# Nanobody edits against a transglycosylase SLT domain

Target, a transglycosylase SLT domain-containing protein from a marine sediment metagenome: MALGGTVSYTALGEIVAGYDWPTNEAFQVVDCESRWNPLAVSWAGSRGLMQLMPVHAWRFAARGWDYWTDVFVPERNVAIGYELWLEQGWIPWDCY

Starting nanobody (numbered sequentially along the chain): EVQLVESGGGLVQAGGSLRLSCVASGIDISNDILAWYRQPPGNERDWVATIKGGATYYADSVKGRFTVSRDNAKNTLYLQMNSLEPEDTATYYCWDENRFIWGQGTLVTVSS

The two are predicted to dock like this:
Amino acid sequence: MALGGTVSYTALGEIVAGYDWPTNEAFQVVDCESRWNPLAVSWAGSRGLMQLMPVHAWRFAARGWDYWTDVFVPERNVAIGYELWLEQGWIPWDCY
Amino acid sequence: EVQLVESGGGLVQAGGSLRLSCVASGIDISNDILAWYRQPPGNERDWVATIKGGATYYADSVKGRFTVSRDNAKNTLYLQMNSLEPEDTATYYCWDENRFIWGQGTLVTVSS
């Protein structure tokens, strides 16, 4: 479980590796997007471990989540990132 | 050239109804994830509704009052807005998630 502001790379890596995308590619994308910081916010407004934009709020809402808070929860951020990857591969992430 | 063009906005009294249209040109939207967002004056854009295939999703604030739909033959996304409230006042934007394209917006003003 992620704790606010202090989560080990081992715990974050396990979350990301728990999905069946190519693990080395996913690790590279997360490292480049957020430097493994689940609280990251870019000047363009992308948020969290996989730098998800607010246009993905409906995906959070469909699960009963709130984008503005839950995008910073590593498990929820990565779950939504995986949903996008299933639909579009790595296209949404310039870091790939 | 690819673009999304919203229309149908205007001034309406509380309790009234309005139907917004978003016409796509240069692309076929029939298989895309499409959404409506709104930006109240001085605030950030908020999600309103999404259509993906046959499934529809709504923000809690509009459930039961707003209906998103599309007409693939007309390459058009719609938002039917019923029981309008002053809090619904905003510029409404069409969004194609697959192509990362916003429309330019149509203003809806709901007077009390």

All structures and effects on binding described here come from computation, not from experiment.

## CDR1 and CDR3

The first candidate carries I33->N in CDR1, and predicted affinity decreases. The edit exchanges a hydrophobic side chain for a polar amide, but neither design can be placed reliably on the target, so contacts cannot explain the result. The starting nanobody remains the baseline.

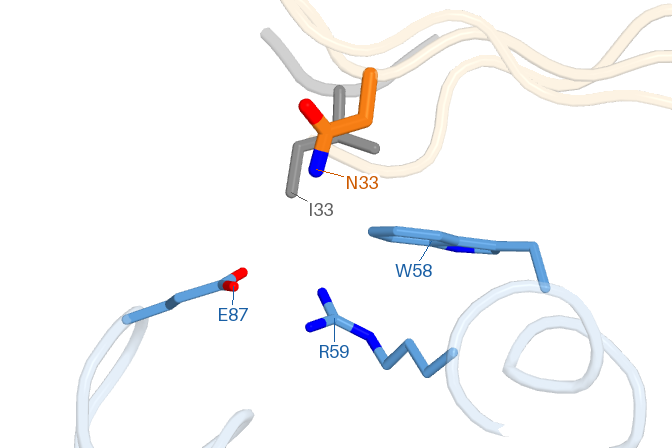
Binder edit I33->N with target W58, R59 and E87; in the close-ups, old side chains are gray, new ones orange and target residues blue. In every panel, a dashed line is a polar contact in that particular model; the text goes by what most predictions agree on, which may be fewer bonds.

I33->L/E97->S is also computed to be unfavorable. It moves the branch point of a CDR1 side chain and removes a negative charge from CDR3. The binding mode is still uncertain, leaving the cause open, and neither edit is kept.

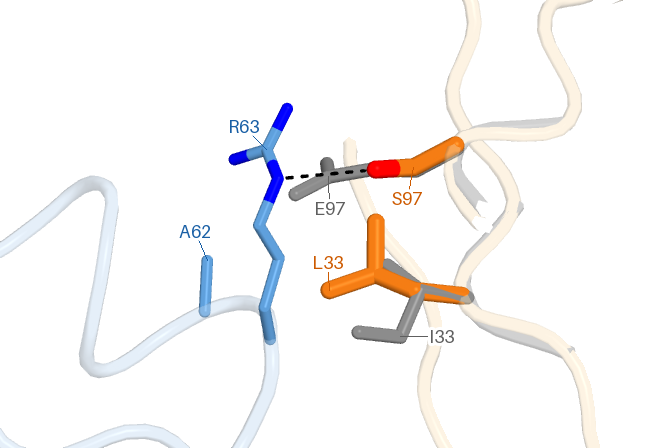
Binder edits I33->L/E97->S with target A62 and R63, the old binder superposed on the new pose.

## CDR2 and binder position 100

With A55->E/F100->W, predicted affinity increases. The model now settles on a binding mode, in which binder W100 in CDR3 lies against the target loop residues V55 and H56. Binder E55 in CDR2 makes no consistent contact. The larger indole ring plausibly covers this loop well, although the two edits are not separated. Both enter the baseline.

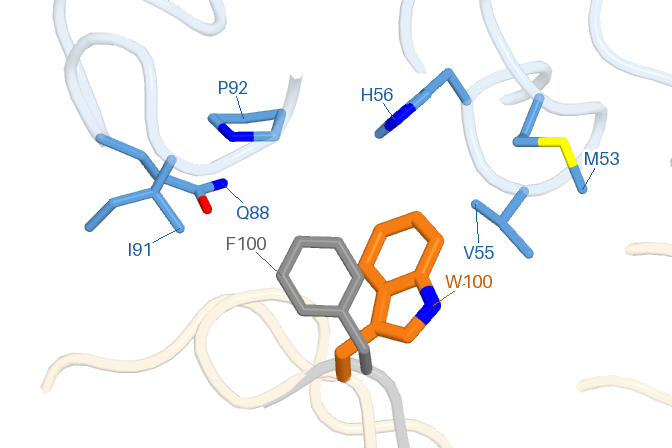
Binder edit F100->W with target M53, V55, H56 and nearby residues.

T50->V/Y57->F gives a large predicted gain. Both CDR2 residues keep their partners: binder position 50 touches target W58, and position 57 touches target W58 and A62. Each edit removes a hydroxyl while largely preserving shape, which may suit this mostly nonpolar face of the helix. The pair is carried forward.

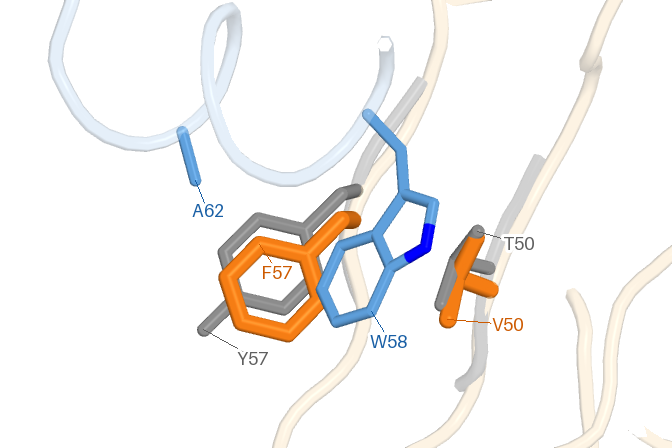
Binder edits T50->V/Y57->F with target W58 and A62.

The next candidate, I33->F/F57->Y, comes out far behind in the prediction. In the baseline, binder I33 only grazes target W58, R59 and E87, while binder F57 rests against target W58 and A62. The candidate has no dependable placement. Crowding at position 33 or the restored hydroxyl at 57 could be responsible, and the baseline stands.

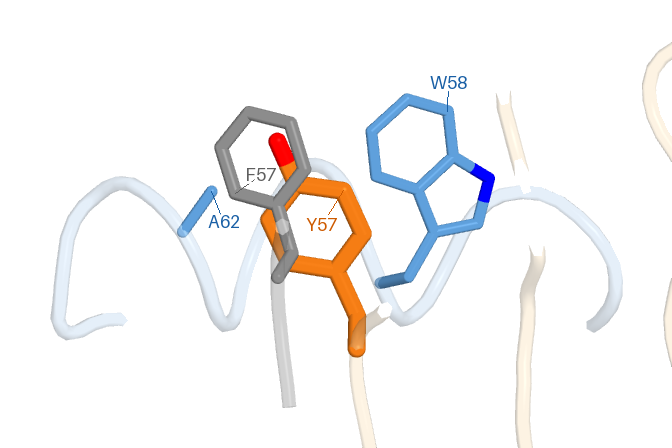
Binder edit F57->Y with target W58 and A62.

For F57->V/W100->Q, the predicted effect is strongly negative. The edits remove two binder rings, one against target W58 and A62 and the other against target V55 and H56, and the binding mode becomes uncertain. A short valine and a polar glutamine probably cannot replace that much nonpolar surface. Both are discarded.

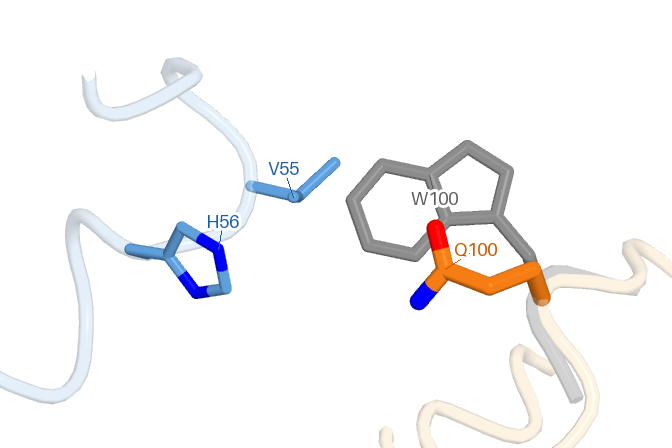
Binder edit W100->Q with target V55 and H56, the candidate superposed on the earlier pose.

## The CDR2 and CDR3 surfaces

N98->F in CDR3 is computed to be favorable. Binder N98 has no lasting contact with the target, whereas F98 leans against target Q88. Although glutamine is polar, its methylene groups and flat amide offer a surface for a ring, which may account for the gain. F98 joins the baseline.

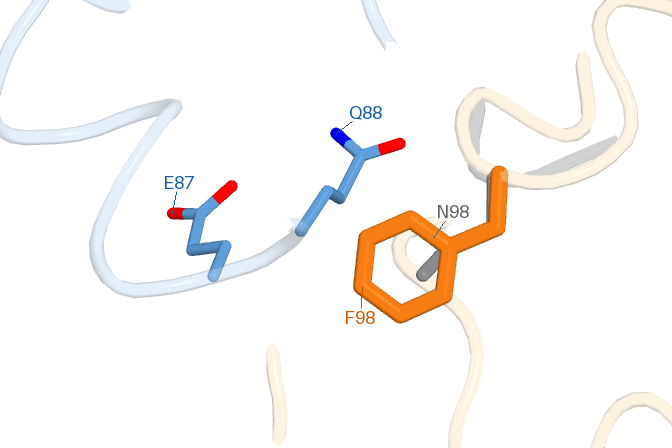
Binder edit N98->F with target E87 and Q88.

F57->W/F98->Y leaves predicted affinity essentially unchanged. Binder W57 retains the contacts with target W58 and A62, and binder Y98 reaches target E87 as well as Q88. Binder K52 also no longer sits close to the similarly charged target R59. Both sites appear to accept a larger aromatic residue, unless opposing effects cancel. The baseline keeps its two phenylalanines.

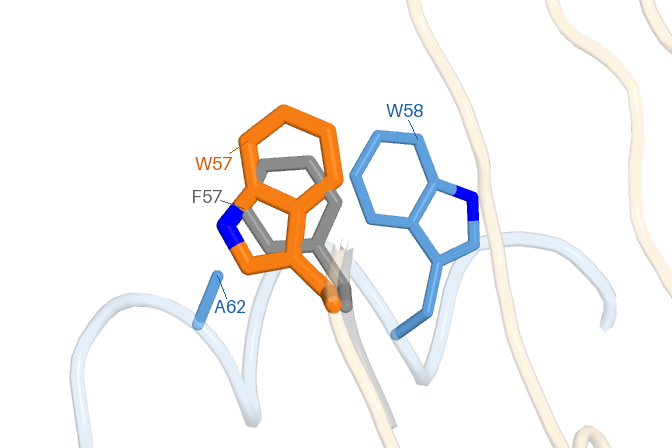
Binder edit F57->W with target W58 and A62.

F57->V/W100->Q, now applied to the baseline containing F98, produces a large predicted loss. This time the contacts can be read: binder V57 only brushes target W58 and loses A62, and binder Q100 holds neither target V55 nor H56. A new hydrogen bond from binder E97 to target Q88 evidently does not compensate for the two missing rings. The edits are again dropped.

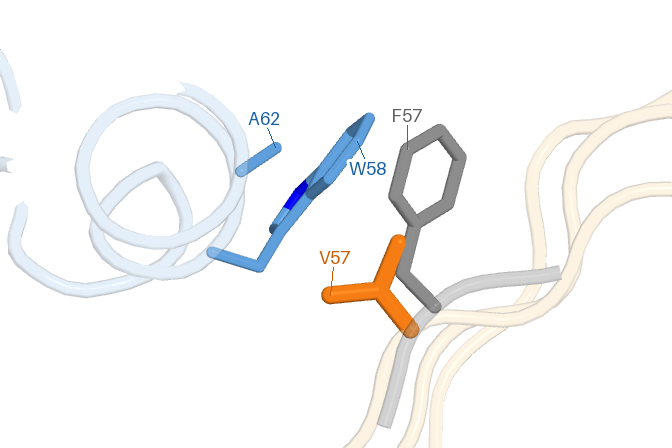
Binder edit F57->V with target W58 and A62.

With V50->I/K52->S, predicted affinity decreases sharply. In the baseline's CDR2, V50 lies against target W58, and K52 forms a salt bridge with target E87 while sitting near target R59. The candidate cannot be positioned reliably. Serine cannot form that salt bridge, and isoleucine may crowd the tryptophan, but their contributions are not resolved. Neither is retained.

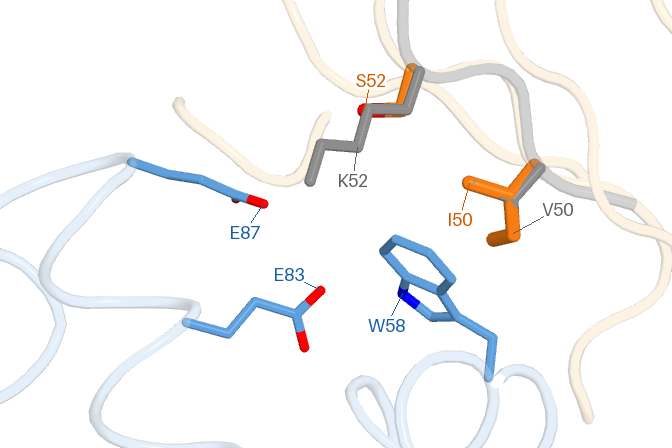
Binder edits V50->I/K52->S with target W58, E83 and E87.

K52->Q/F98->L comes out behind in the prediction. Binder Q52 makes a hydrogen bond to target E87 in place of the salt bridge, and binder L98 still touches target Q88. Both partners are thus preserved, but a neutral amide and a smaller, nonaromatic side chain may each engage them less well. The baseline is unchanged.

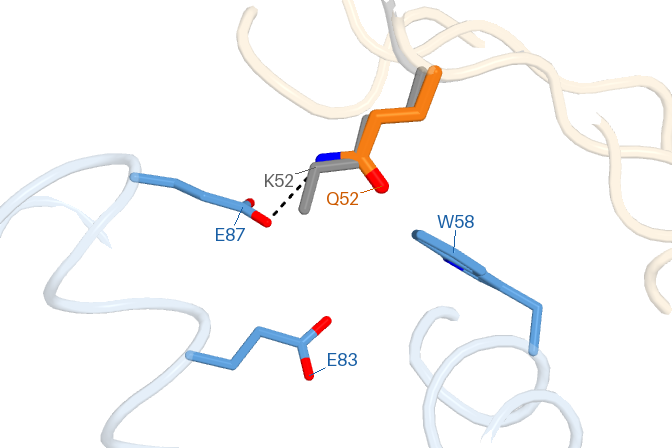
Binder edit K52->Q with target W58, E83 and E87.

The predicted effect of G54->D/W95->F is positive. Binder position 54 in CDR2 has no regular target contact before or after, and binder F95 in CDR3 touches target V55 as W95 does. The new contact lies elsewhere, between binder E97 and target H56. The smaller ring might let CDR3 settle closer, though an indirect effect of D54 cannot be excluded. Both edits pass into the baseline.

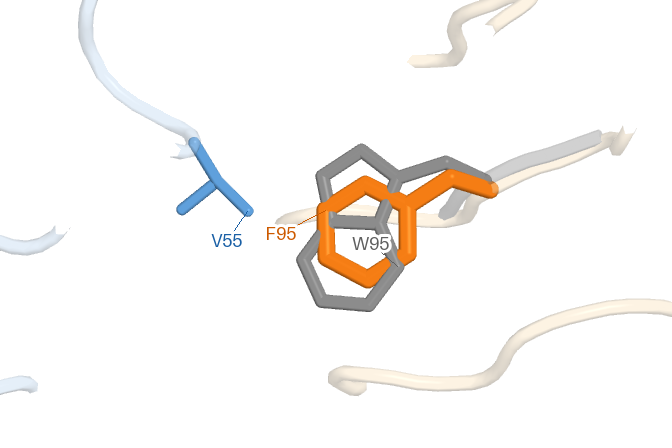
Binder edit W95->F with target V55.

F57->W/F98->D is computed to be highly unfavorable and is not kept. Binder W57 again contacts target W58 and A62, and binder K52 again loses its proximity to target R59. Binder F98, which by now covers target E87 and Q88, gives way to an aspartate that scarcely reaches Q88. Since W57 is tolerated alongside Y98 in an earlier baseline, D98 is the likelier cause: it removes the ring and brings a negative charge toward target E87.

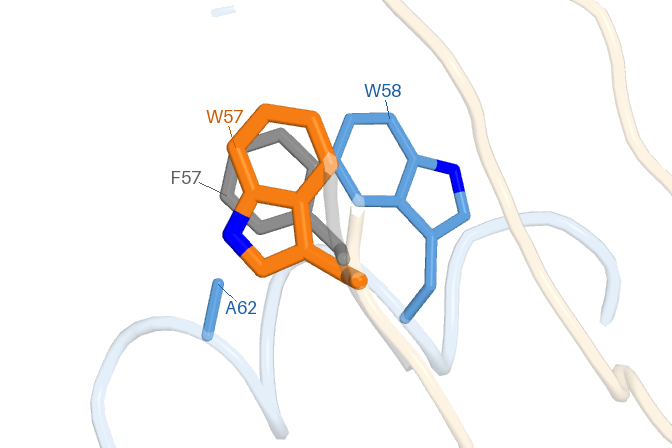
Binder edit F57->W with target W58 and A62.

## Charged residues near target R59 and E87

The single edit E97->D results in a predicted loss. Binder E97 lies against target H56, hydrogen-bonds to target H56 and W58, and forms a salt bridge with target R59, despite the nearby negative charge of target E87. D97 keeps the salt bridge and the proximity to E87 but loses the other contacts. Binder W100 gains contact with target H56, while binder F95 loses target V55 and binder F98 loses target E87. Side-chain length seems to matter here in addition to charge, and E97 stays.

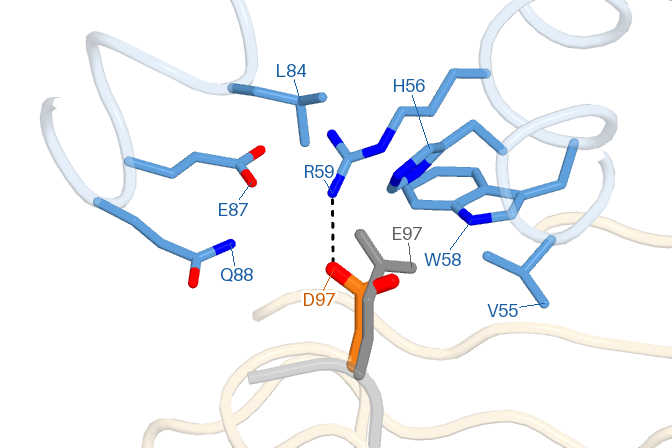
Binder edit E97->D with target H56, W58, R59, E87 and nearby residues.

K52->L lowers predicted affinity substantially. Binder L52 makes only marginal contact with target W58 and E87, the salt bridge disappears, and binder F98 also loses target E87. With this edit made alone, the result suggests that lysine's pairing with target E87 outweighs any repulsion from target R59. K52 is retained.

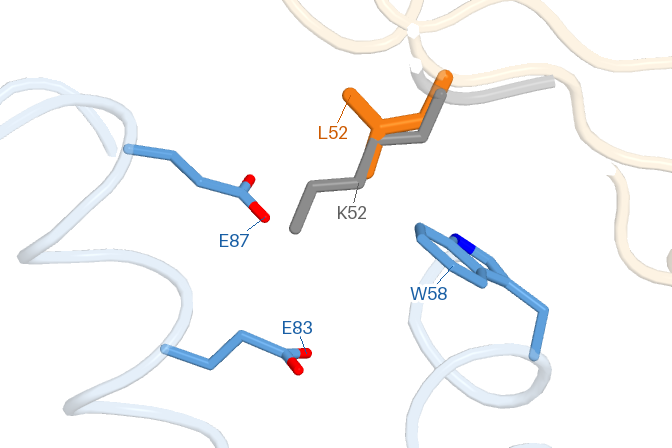
Binder edit K52->L with target W58, E83 and E87.

## Around target W58

I33->L/F57->L falls well behind the baseline in the prediction. Binder I33 and F57 both rest against target W58 in the baseline, with F57 also touching A62, whereas the candidate has no well-defined binding mode. Hydrophobicity alone appears insufficient, and the shape of one or both side chains probably matters. Neither leucine is adopted.

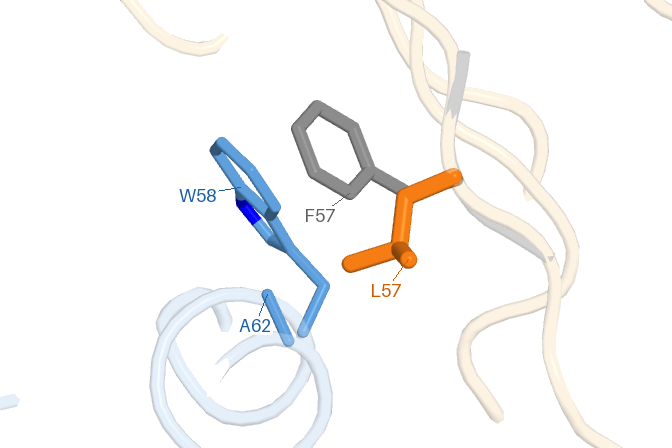
Binder edit F57->L with target W58 and A62, the candidate superposed on the earlier pose.

The reversion V50->T causes a large predicted loss. Binder T50 still touches target W58, although binder F98 loses target E87. Threonine is close to valine in size, so the likely cost is a hydroxyl placed against the nonpolar indole. This also supports a role for V50 in the earlier predicted gain from T50->V/Y57->F, and valine stays.

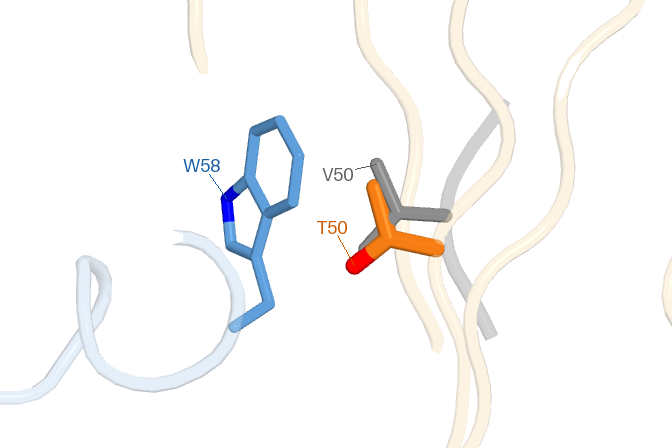
Binder edit V50->T with target W58.

For V50->M/F98->K, the predicted effect is markedly negative. The nanobody is modelled in a different pose, with binder M50 against target P74 instead of W58. Binder K98 finds no stable partner, unlike F98 against target E87 and Q88. The longer side chain at 50, the lost ring at 98, or both may disfavor the previous arrangement. The baseline is kept.

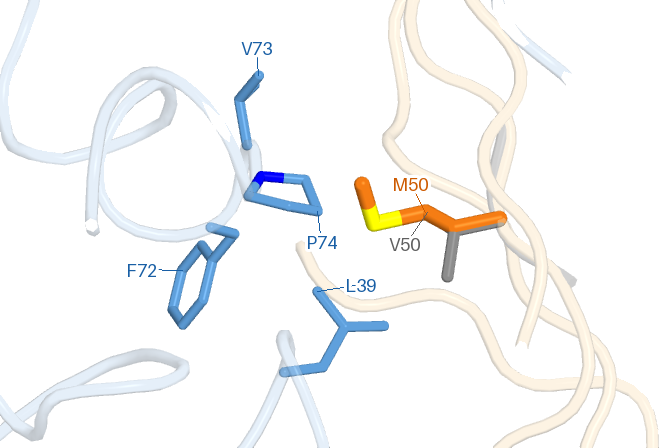
Binder edit V50->M with target L39, F72, V73 and P74, the old binder superposed on the new pose.

## The whole interface

The best design is the baseline established by G54->D/W95->F. It carries T50->V/G54->D/A55->E/Y57->F/W95->F/N98->F/F100->W, has a confidently modelled interface, and comes out far ahead of the starting nanobody in the prediction.

Final nanobody: EVQLVESGGGLVQAGGSLRLSCVASGIDISNDILAWYRQPPGNERDWVAVIKGDETFYADSVKGRFTVSRDNAKNTLYLQMNSLEPEDTATYYCFDEFRWIWGQGTLVTVSS

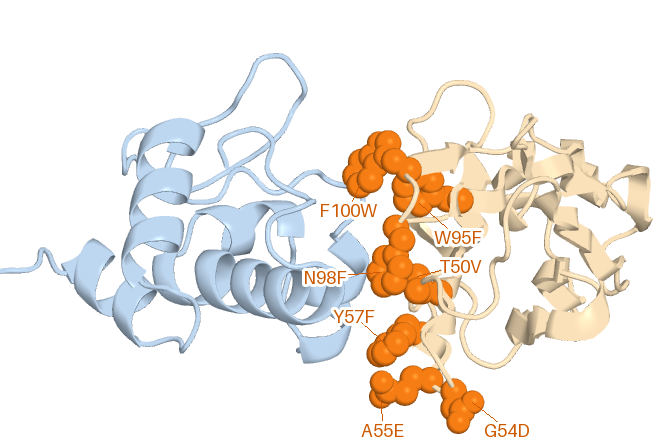
The final complex, with the target in pale blue, the binder in pale orange and side chains that differ from the start as orange spheres.

The predictions favor a binder that surrounds target W58 and V55 with nonpolar side chains. Target W58 is met by binder I33, framework W47, a compact valine at 50, and phenylalanine at 57, where tryptophan also seems tolerated. Target V55 is met by binder F95, W100 and the framework residues W102 and Y37, the last of which also hydrogen-bonds to its backbone. Binder W100 additionally covers target M53.

On the polar side of the site, the predictions favor lysine at binder position 52 to pair with target E87, and glutamate at 97 to reach target H56, W58 and R59. An aromatic ring at binder position 98 is preferred over target E87 and Q88.

The clearest things to avoid, each computed to be unfavorable on its own, are threonine at binder position 50, leucine at 52 and the shorter aspartate at 97. Paired edits also argue, less directly, against a charge at 98, larger residues at 50, and removing the rings at 57 and 100.